Target, a BLUF domain-containing protein from Paracoccus liaowanqingii: MIQYLIYRSLTDLTPSDASYSHILMRSRLRNAELDVTGYLHWEDRIFHQWIEGPAEMLLIVEQIILADGMHRDVTILDRGEAAVREFDGWSMAASASEVSSLFNFMASSKTVSSDHPAHAQSVLRFMKQQPYQADTVTCYDQLTDCASSALKELD

Starting design, a 65-residue minibinder: SLLERVERIIEQGANKREIAAVISEVEREKAPGNRNAQMLVANARQALRMSDFELVREIVEYLDR

Here is the predicted structure of the unmutated complex.
Amino acid sequence: MIQYLIYRSLTDLTPSDASYSHILMRSRLRNAELDVTGYLHWEDRIFHQWIEGPAEMLLIVEQIILADGMHRDVTILDRGEAAVREFDGWSMAASASEVSSLFNFMASSKTVSSDHPAHAQSVLRFMKQQPYQADTVTCYDQLTDCASSALKELD
Amino acid sequence: SLLERVERIIEQGANKREIAAVISEVEREKAPGNRNAQMLVANARQALRMSDFELVREIVEYLDR
């Protein structure tokens, strides 16, 4: 059995901040090392994140999240156990509202955000409908084409 | 090893073109069919653009296992 946690939090970061990119890259490496997988969505200075993995490793990641000064007002929407992962193979998939809007998705499904279990389910459905891009870090920062321009400059 | 090569290049002045070549070798060896490795390779390239050579080294260390 694995465990999962989904939360909402407030942040002053935007995807164009260098600190945002560093947090994503560091978190992806840490999650890979701890056998944690998940999905992070940023929209209107709000993070929604689903994380899943072995119980002991998830506790470690949760404590890092709660102690992280780059966001505040962490609200747990749901937690529990599952037989299978929702985001297997992704140490952290990610998206931001310029690509796809969670809040438009929730509005069309008429989800009330104060109903935390319903909120969590709507967020999970949204995340599972997103294309799981291999490199969302370069797409997030509004740089040109993720695949090529910065790599060519280095070469 | 790929880790030893990137560590040597960093010690010798962190030439970004040479580091990028090591990352490309890591990609060829570790990334086919592995979405997580593909994402970490992209992260290593971003870290290199930001001159965060320690993060590049840590990613290569993980992937070279």

The site comprised a helical stretch of the target, from A18 to E33, and neighboring loops around W90 and A134. The binder presented its third and fourth helices and the loop between them. All structures were computed, so every effect on binding is a prediction rather than a measurement. Each mutant was compared with the baseline, the best design up to that point.

The first mutant carried R45→A, at a helix 3 position with no steady target contact. Predicted affinity was about unchanged, and the replacement was not kept. The pose shifted, with the alanine grazing target C146 and A150 and binder A20 meeting target L151. The arginine apparently contributed little.

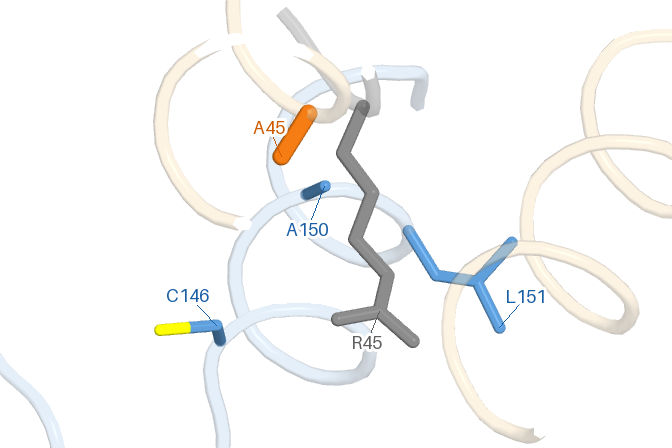
R45→A near target C146, A150 and L151, with the old side chain gray, the new one orange and target residues blue. Throughout, dashed lines are the polar contacts of just the one model drawn; the text follows the consensus of the predictions, so the two can differ.

Q38→K and E58→D were made together. In helix 3, Q38 had no regular partner; in helix 4, E58 formed a salt bridge with target R26. The pair was expected to enhance affinity and entered the baseline. K38 lay against target A134, and the shorter D58 kept the salt bridge, although binder D52 lost its own to R26. Either the added contact or the repositioned charge could have helped.

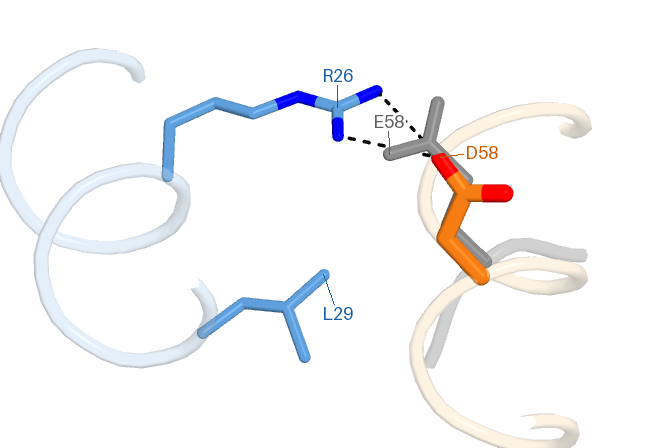
E58→D with target R26 and L29.

L40→R replaced a helix 3 leucine that rested against target R28. Binding was far less likely, by the model, and no reliable complex emerged. Placing a positive charge beside another arginine was probably unfavorable, as was losing the leucine's fit.

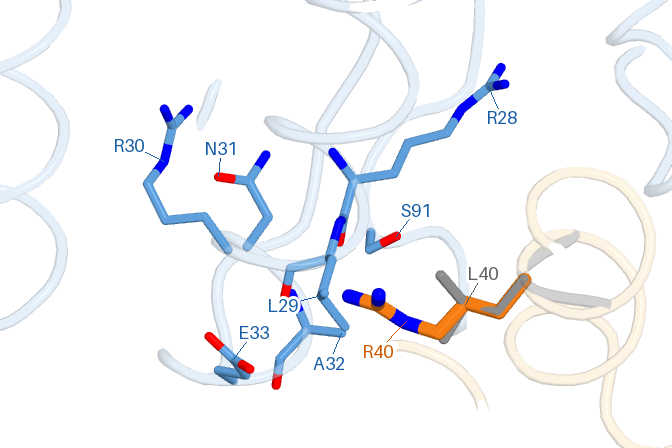
L40→R overlaid on the baseline pose, near target R28, L29 and A32.

Two helix 3 replacements followed, N36→V and Q46→R. N36 had hydrogen-bonded to target S91 and, backbone to backbone, to G89, while Q46 touched target M25. This mutant was predicted to bind much more weakly, and its placement was uncertain. Valine cannot form side-chain hydrogen bonds, and the arginine may have approached target R28, but the two effects could not be separated.

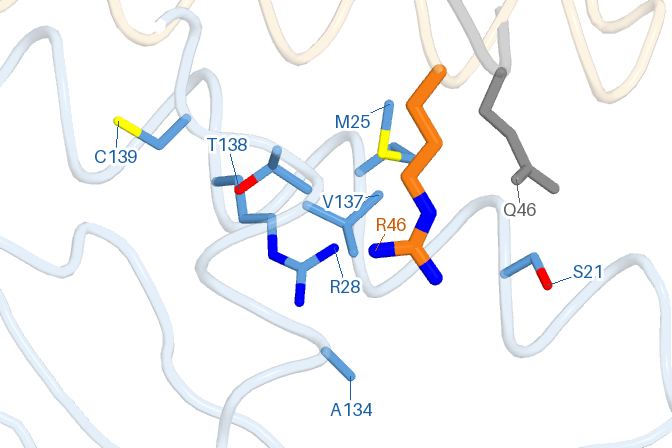
Q46→R with target S21, M25 and R28.

M39→I altered a helix 3 residue nestled among target R28, W90 and M92. The model predicted a large reduction in affinity. Isoleucine still reached R28 and W90 but not M92, the pose moved, and binder N36 lost its backbone bond to target G89. A flexible, unbranched side chain seemed to suit this space better.

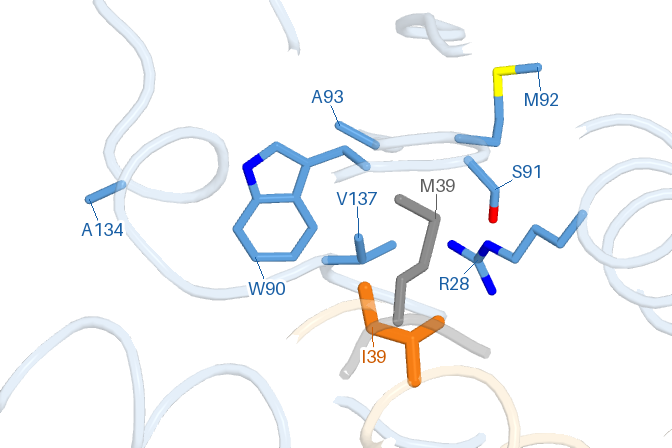
M39→I among target R28, W90, S91 and M92.

R35→E in helix 3 was combined with I59→R in helix 4. The old residues had leaned on target W90 and L29, respectively. Together the replacements were predicted to be very harmful, leaving no dependable pose. A charge facing the nonpolar L29 was a plausible cause, though the charge reversal at position 35 may have shared in it.

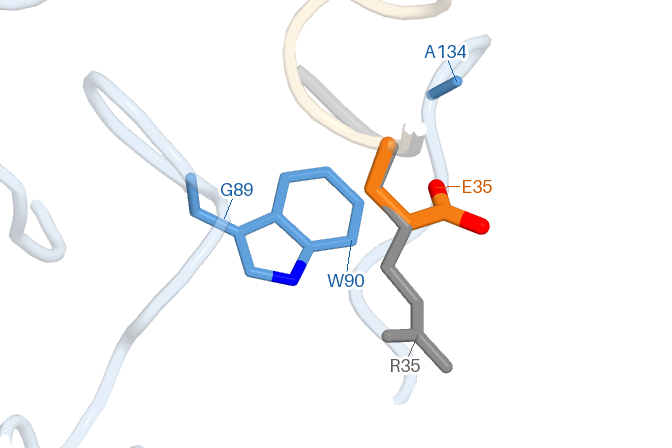
R35→E overlaid on the baseline pose, beside target G89, W90 and A134.

R35→L changed only the arginine that lay against target W90. It was predicted to be harmless, but offered no gain and was set aside. Leucine merely brushed target G89 and W90, suggesting that neither a positive charge nor close packing was needed here.

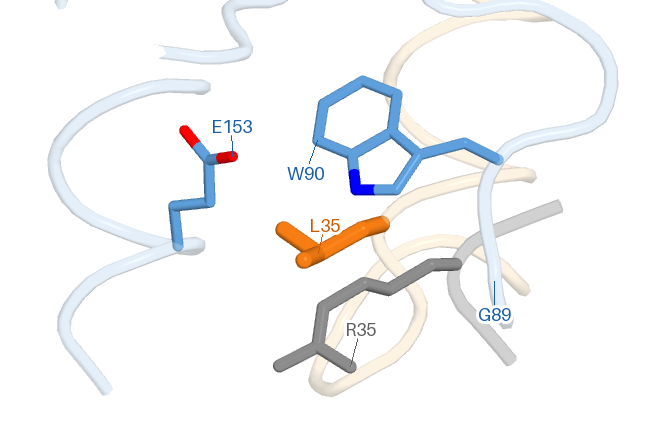
R35→L with target G89 and W90.

The next mutant paired A42→I, at a helix 3 position lacking steady contact, with D52→N, in the loop residue that hydrogen-bonded to target H22. These were expected to reduce affinity. I42 reached target T138 and N52 preserved the H22 bond, but binder N36 lost its backbone link to target G89. Added bulk may have disturbed the helix, or the lost negative charge may have mattered near target R26.

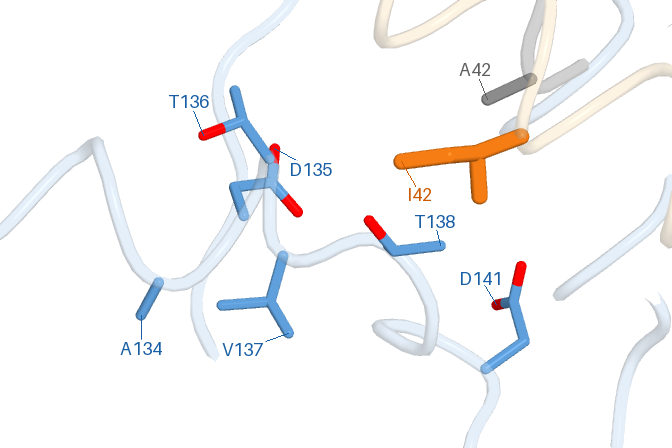
A42→I with target A134, V137 and T138.

M39→L and Q46→W replaced the methionine contacting target R28, W90 and M92 and the glutamine contacting target M25. Much weaker binding was predicted. W46 spanned target S21 and M25, and binder N43 gained a hydrogen bond to target R28, yet L39 fell short of M92. That echoed the isoleucine result and was consistent with a preference for methionine, although the bulky tryptophan could also have been responsible.

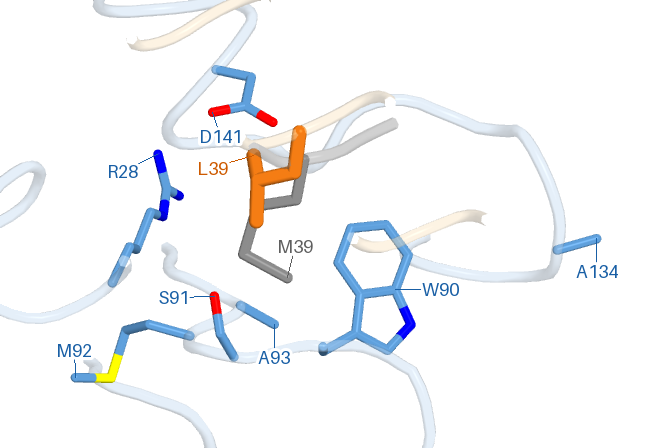
M39→L among target R28, W90 and M92.

N36→T removed the asparagine that bonded to target G89 and S91. It was predicted to weaken binding severely. The binder shifted, leaving threonine only lightly touching target A32 and E33. Binder M39 lost target R28 and M92, and binder L55 lost target R26. In this baseline, the asparagine's hydrogen bonds appeared to hold the helix in register.

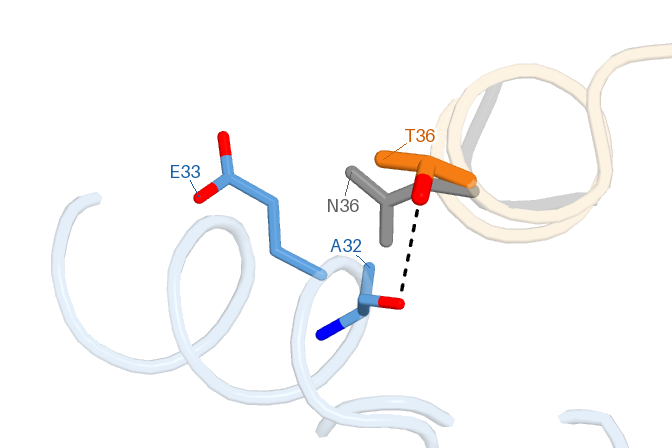
N36→T near target A32 and E33, with the old binder overlaid on the new pose.

With D58→Y, an aromatic ring took the place of the acid paired with target R26. The mutant was much less likely to bind, by the model, which could not place it with confidence. Both glutamate and aspartate had formed the salt bridge, so its removal was the likely cause, perhaps compounded by tyrosine's size.

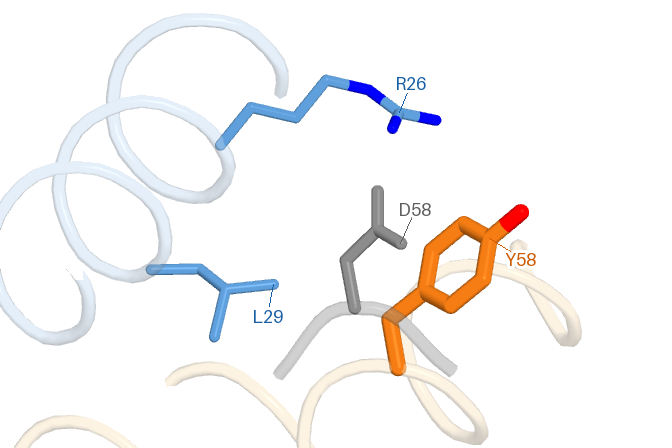
D58→Y with target R26 and L29.

L40→I exchanged the leucine beside target R28 for its isomer. A steep fall in affinity was expected, and no trustworthy pose was obtained. Taken with the arginine result, this suggested that leucine's shape mattered as well as its nonpolar character. Isoleucine branches closer to the backbone and also favors helices less.

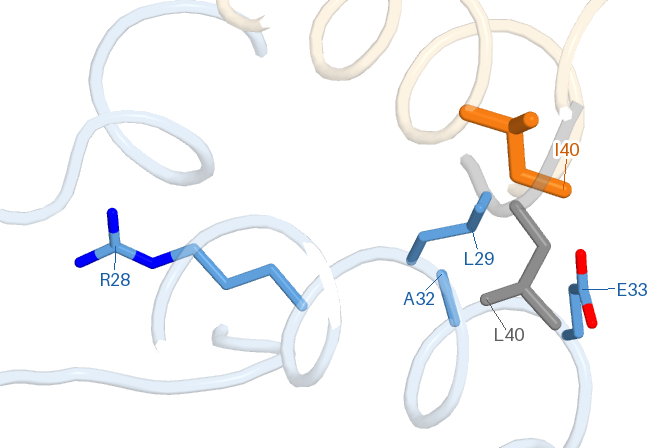
L40→I with target R28, L29, A32 and E33.

N43→D introduced a charge in helix 3, where the asparagine touched target M25. The mutant was predicted to bind more tightly and became the baseline. Aspartate retained M25 and formed a salt bridge with target R28. As the pose adjusted, binder M39 traded target M92 for S91, and binder M50 reached target S21. Complementing R28 without adding bulk probably explained the gain.

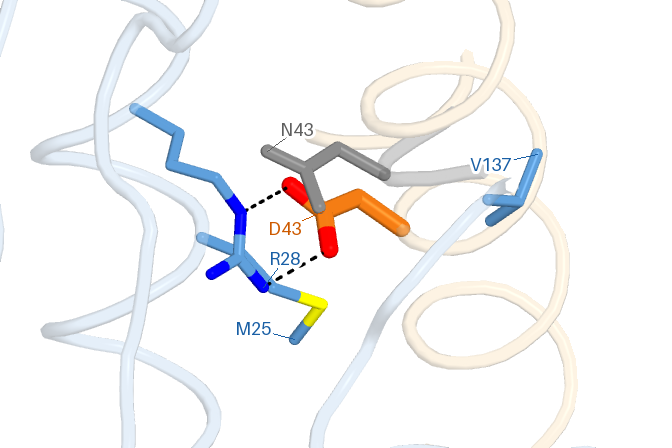
N43→D with target M25, R28 and V137.

R35→P returned to the arginine against target W90. Predicted binding stayed about level, and the baseline was retained. Proline also contacted W90. Its rigid backbone was presumably tolerated because the position lay near the start of helix 3.

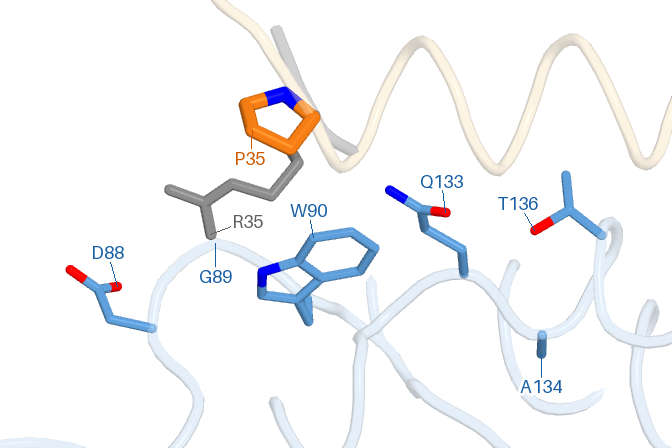
R35→P with target D88, G89 and W90.

In helix 4, L55→R replaced a leucine lying across target M25 and R26. This was predicted to be strongly harmful. The arginine kept M25 and hydrogen-bonded to target H22, but sat close to the like charge of R26. The pose changed, breaking the bonds from binder D52 to H22 and from binder D58 to R26. Repulsion probably outweighed the new hydrogen bond.

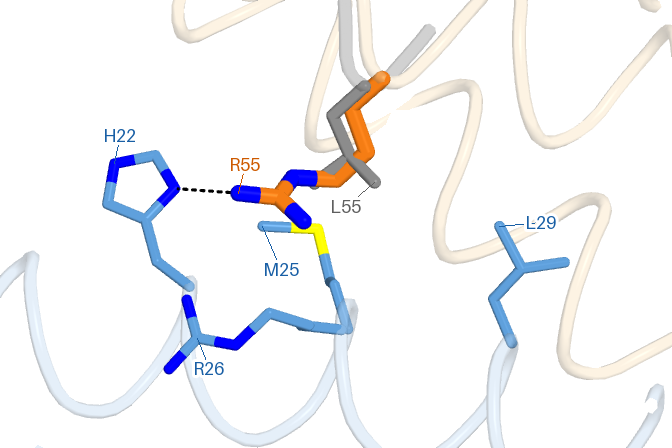
L55→R with target H22, M25, R26 and L29.

A47→T enlarged a helix 3 alanine that only skimmed target M25. The replacement was expected to reduce affinity greatly. Threonine made similarly faint contact, while binder D52 lost its hydrogen bond to target H22. The contacts did not fully explain so large an effect; the branched side chain may have disturbed the helix and adjoining loop.

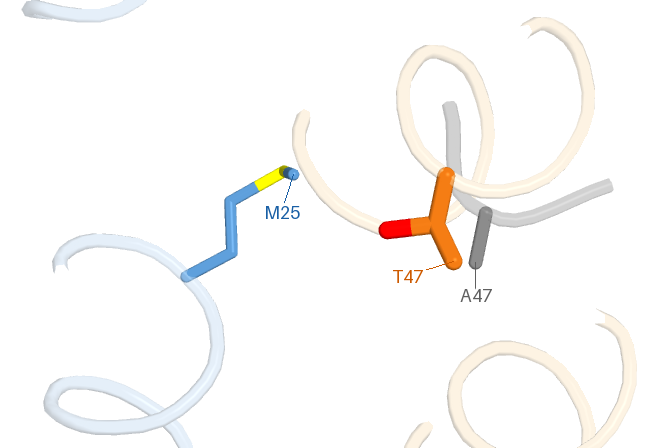
A47→T beside target M25.

R17→M, at a helix 2 position with no steady target contact, accompanied R35→E, at the position against target W90. The combination was predicted to weaken binding. M17 found no regular partner, and E35 only grazed target G89, W90 and A134 in a shifted pose. Since leucine and proline had been tolerated at position 35, an acid may have been unwelcome near target D88, but an effect of M17 could not be excluded.

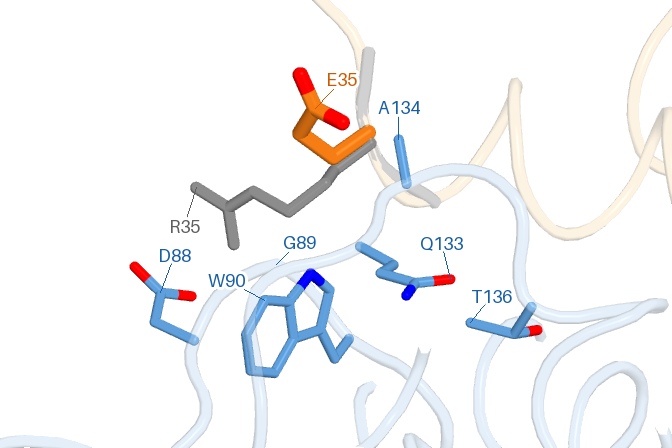
R35→E with target D88, G89, W90 and A134.

N36→T was tested again, now alongside D43, in a baseline where N36 hydrogen-bonded to the side chain and backbone of target S91. This time it was predicted to leave affinity roughly unchanged, and it was not adopted. Threonine bonded to the backbone of target G89, and binder M39 regained target M92 in place of S91. The D43 salt bridge may have steadied the helix enough to accommodate a replacement that had previously displaced it.

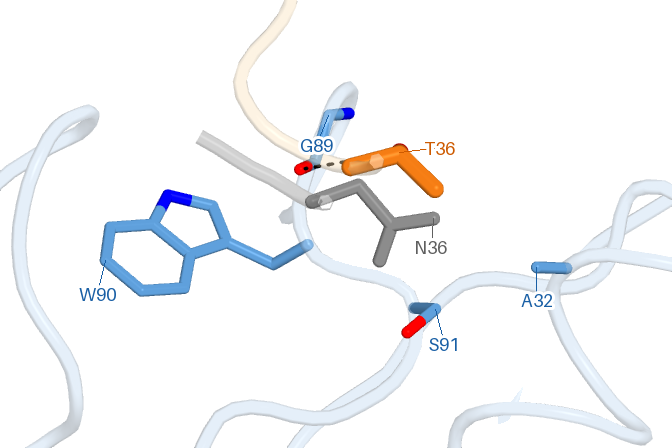
N36→T with target A32, G89, W90 and S91.

The best design carried Q38→K, N43→D and E58→D. It had a confidently modeled interface and was predicted to bind far more tightly than the starting design.

Final sequence: SLLERVERIIEQGANKREIAAVISEVEREKAPGNRNAKMLVADARQALRMSDFELVRDIVEYLDR

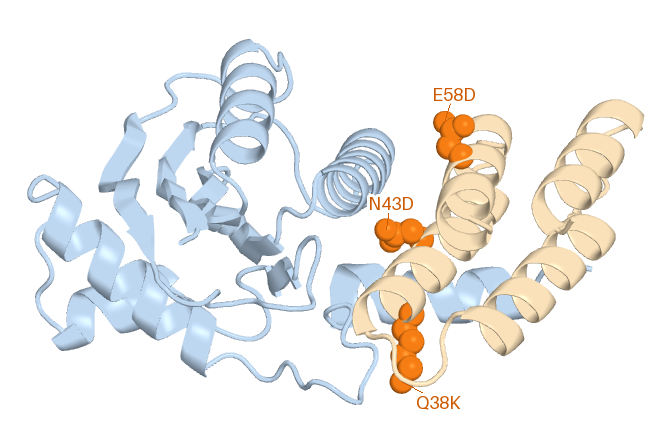
The final complex, with the target pale blue, the binder pale orange and side chains differing from the start shown as orange spheres.

Overall, the predictions favored a binder that met the target's arginines with acids, D43 opposite target R28 and D58 opposite target R26, and surrounded those pairs with well-fitting nonpolar side chains. These were binder M39 against target W90, L40 against target R28, and L55 across target M25 and R26. Binder M50 near target A18, S21 and M25, and Y62 against target L29, A32 and E33, completed the packing but were never varied. Hydrogen bonds came from binder D52 to target H22 and from binder N36 to target S91, with threonine acceptable at position 36 only once D43 was present. Binder K38 was favored only as part of a pair, while position 35 tolerated leucine or proline and position 45 tolerated alanine.

The predictions argued against positive charges at binder positions 40 and 55, beside the target's arginines, and against replacing the acid at 58 with tyrosine. They also disfavored side chains branched near the backbone at 39, 40 and 47, where even modest changes of shape were expected to cost much of the affinity.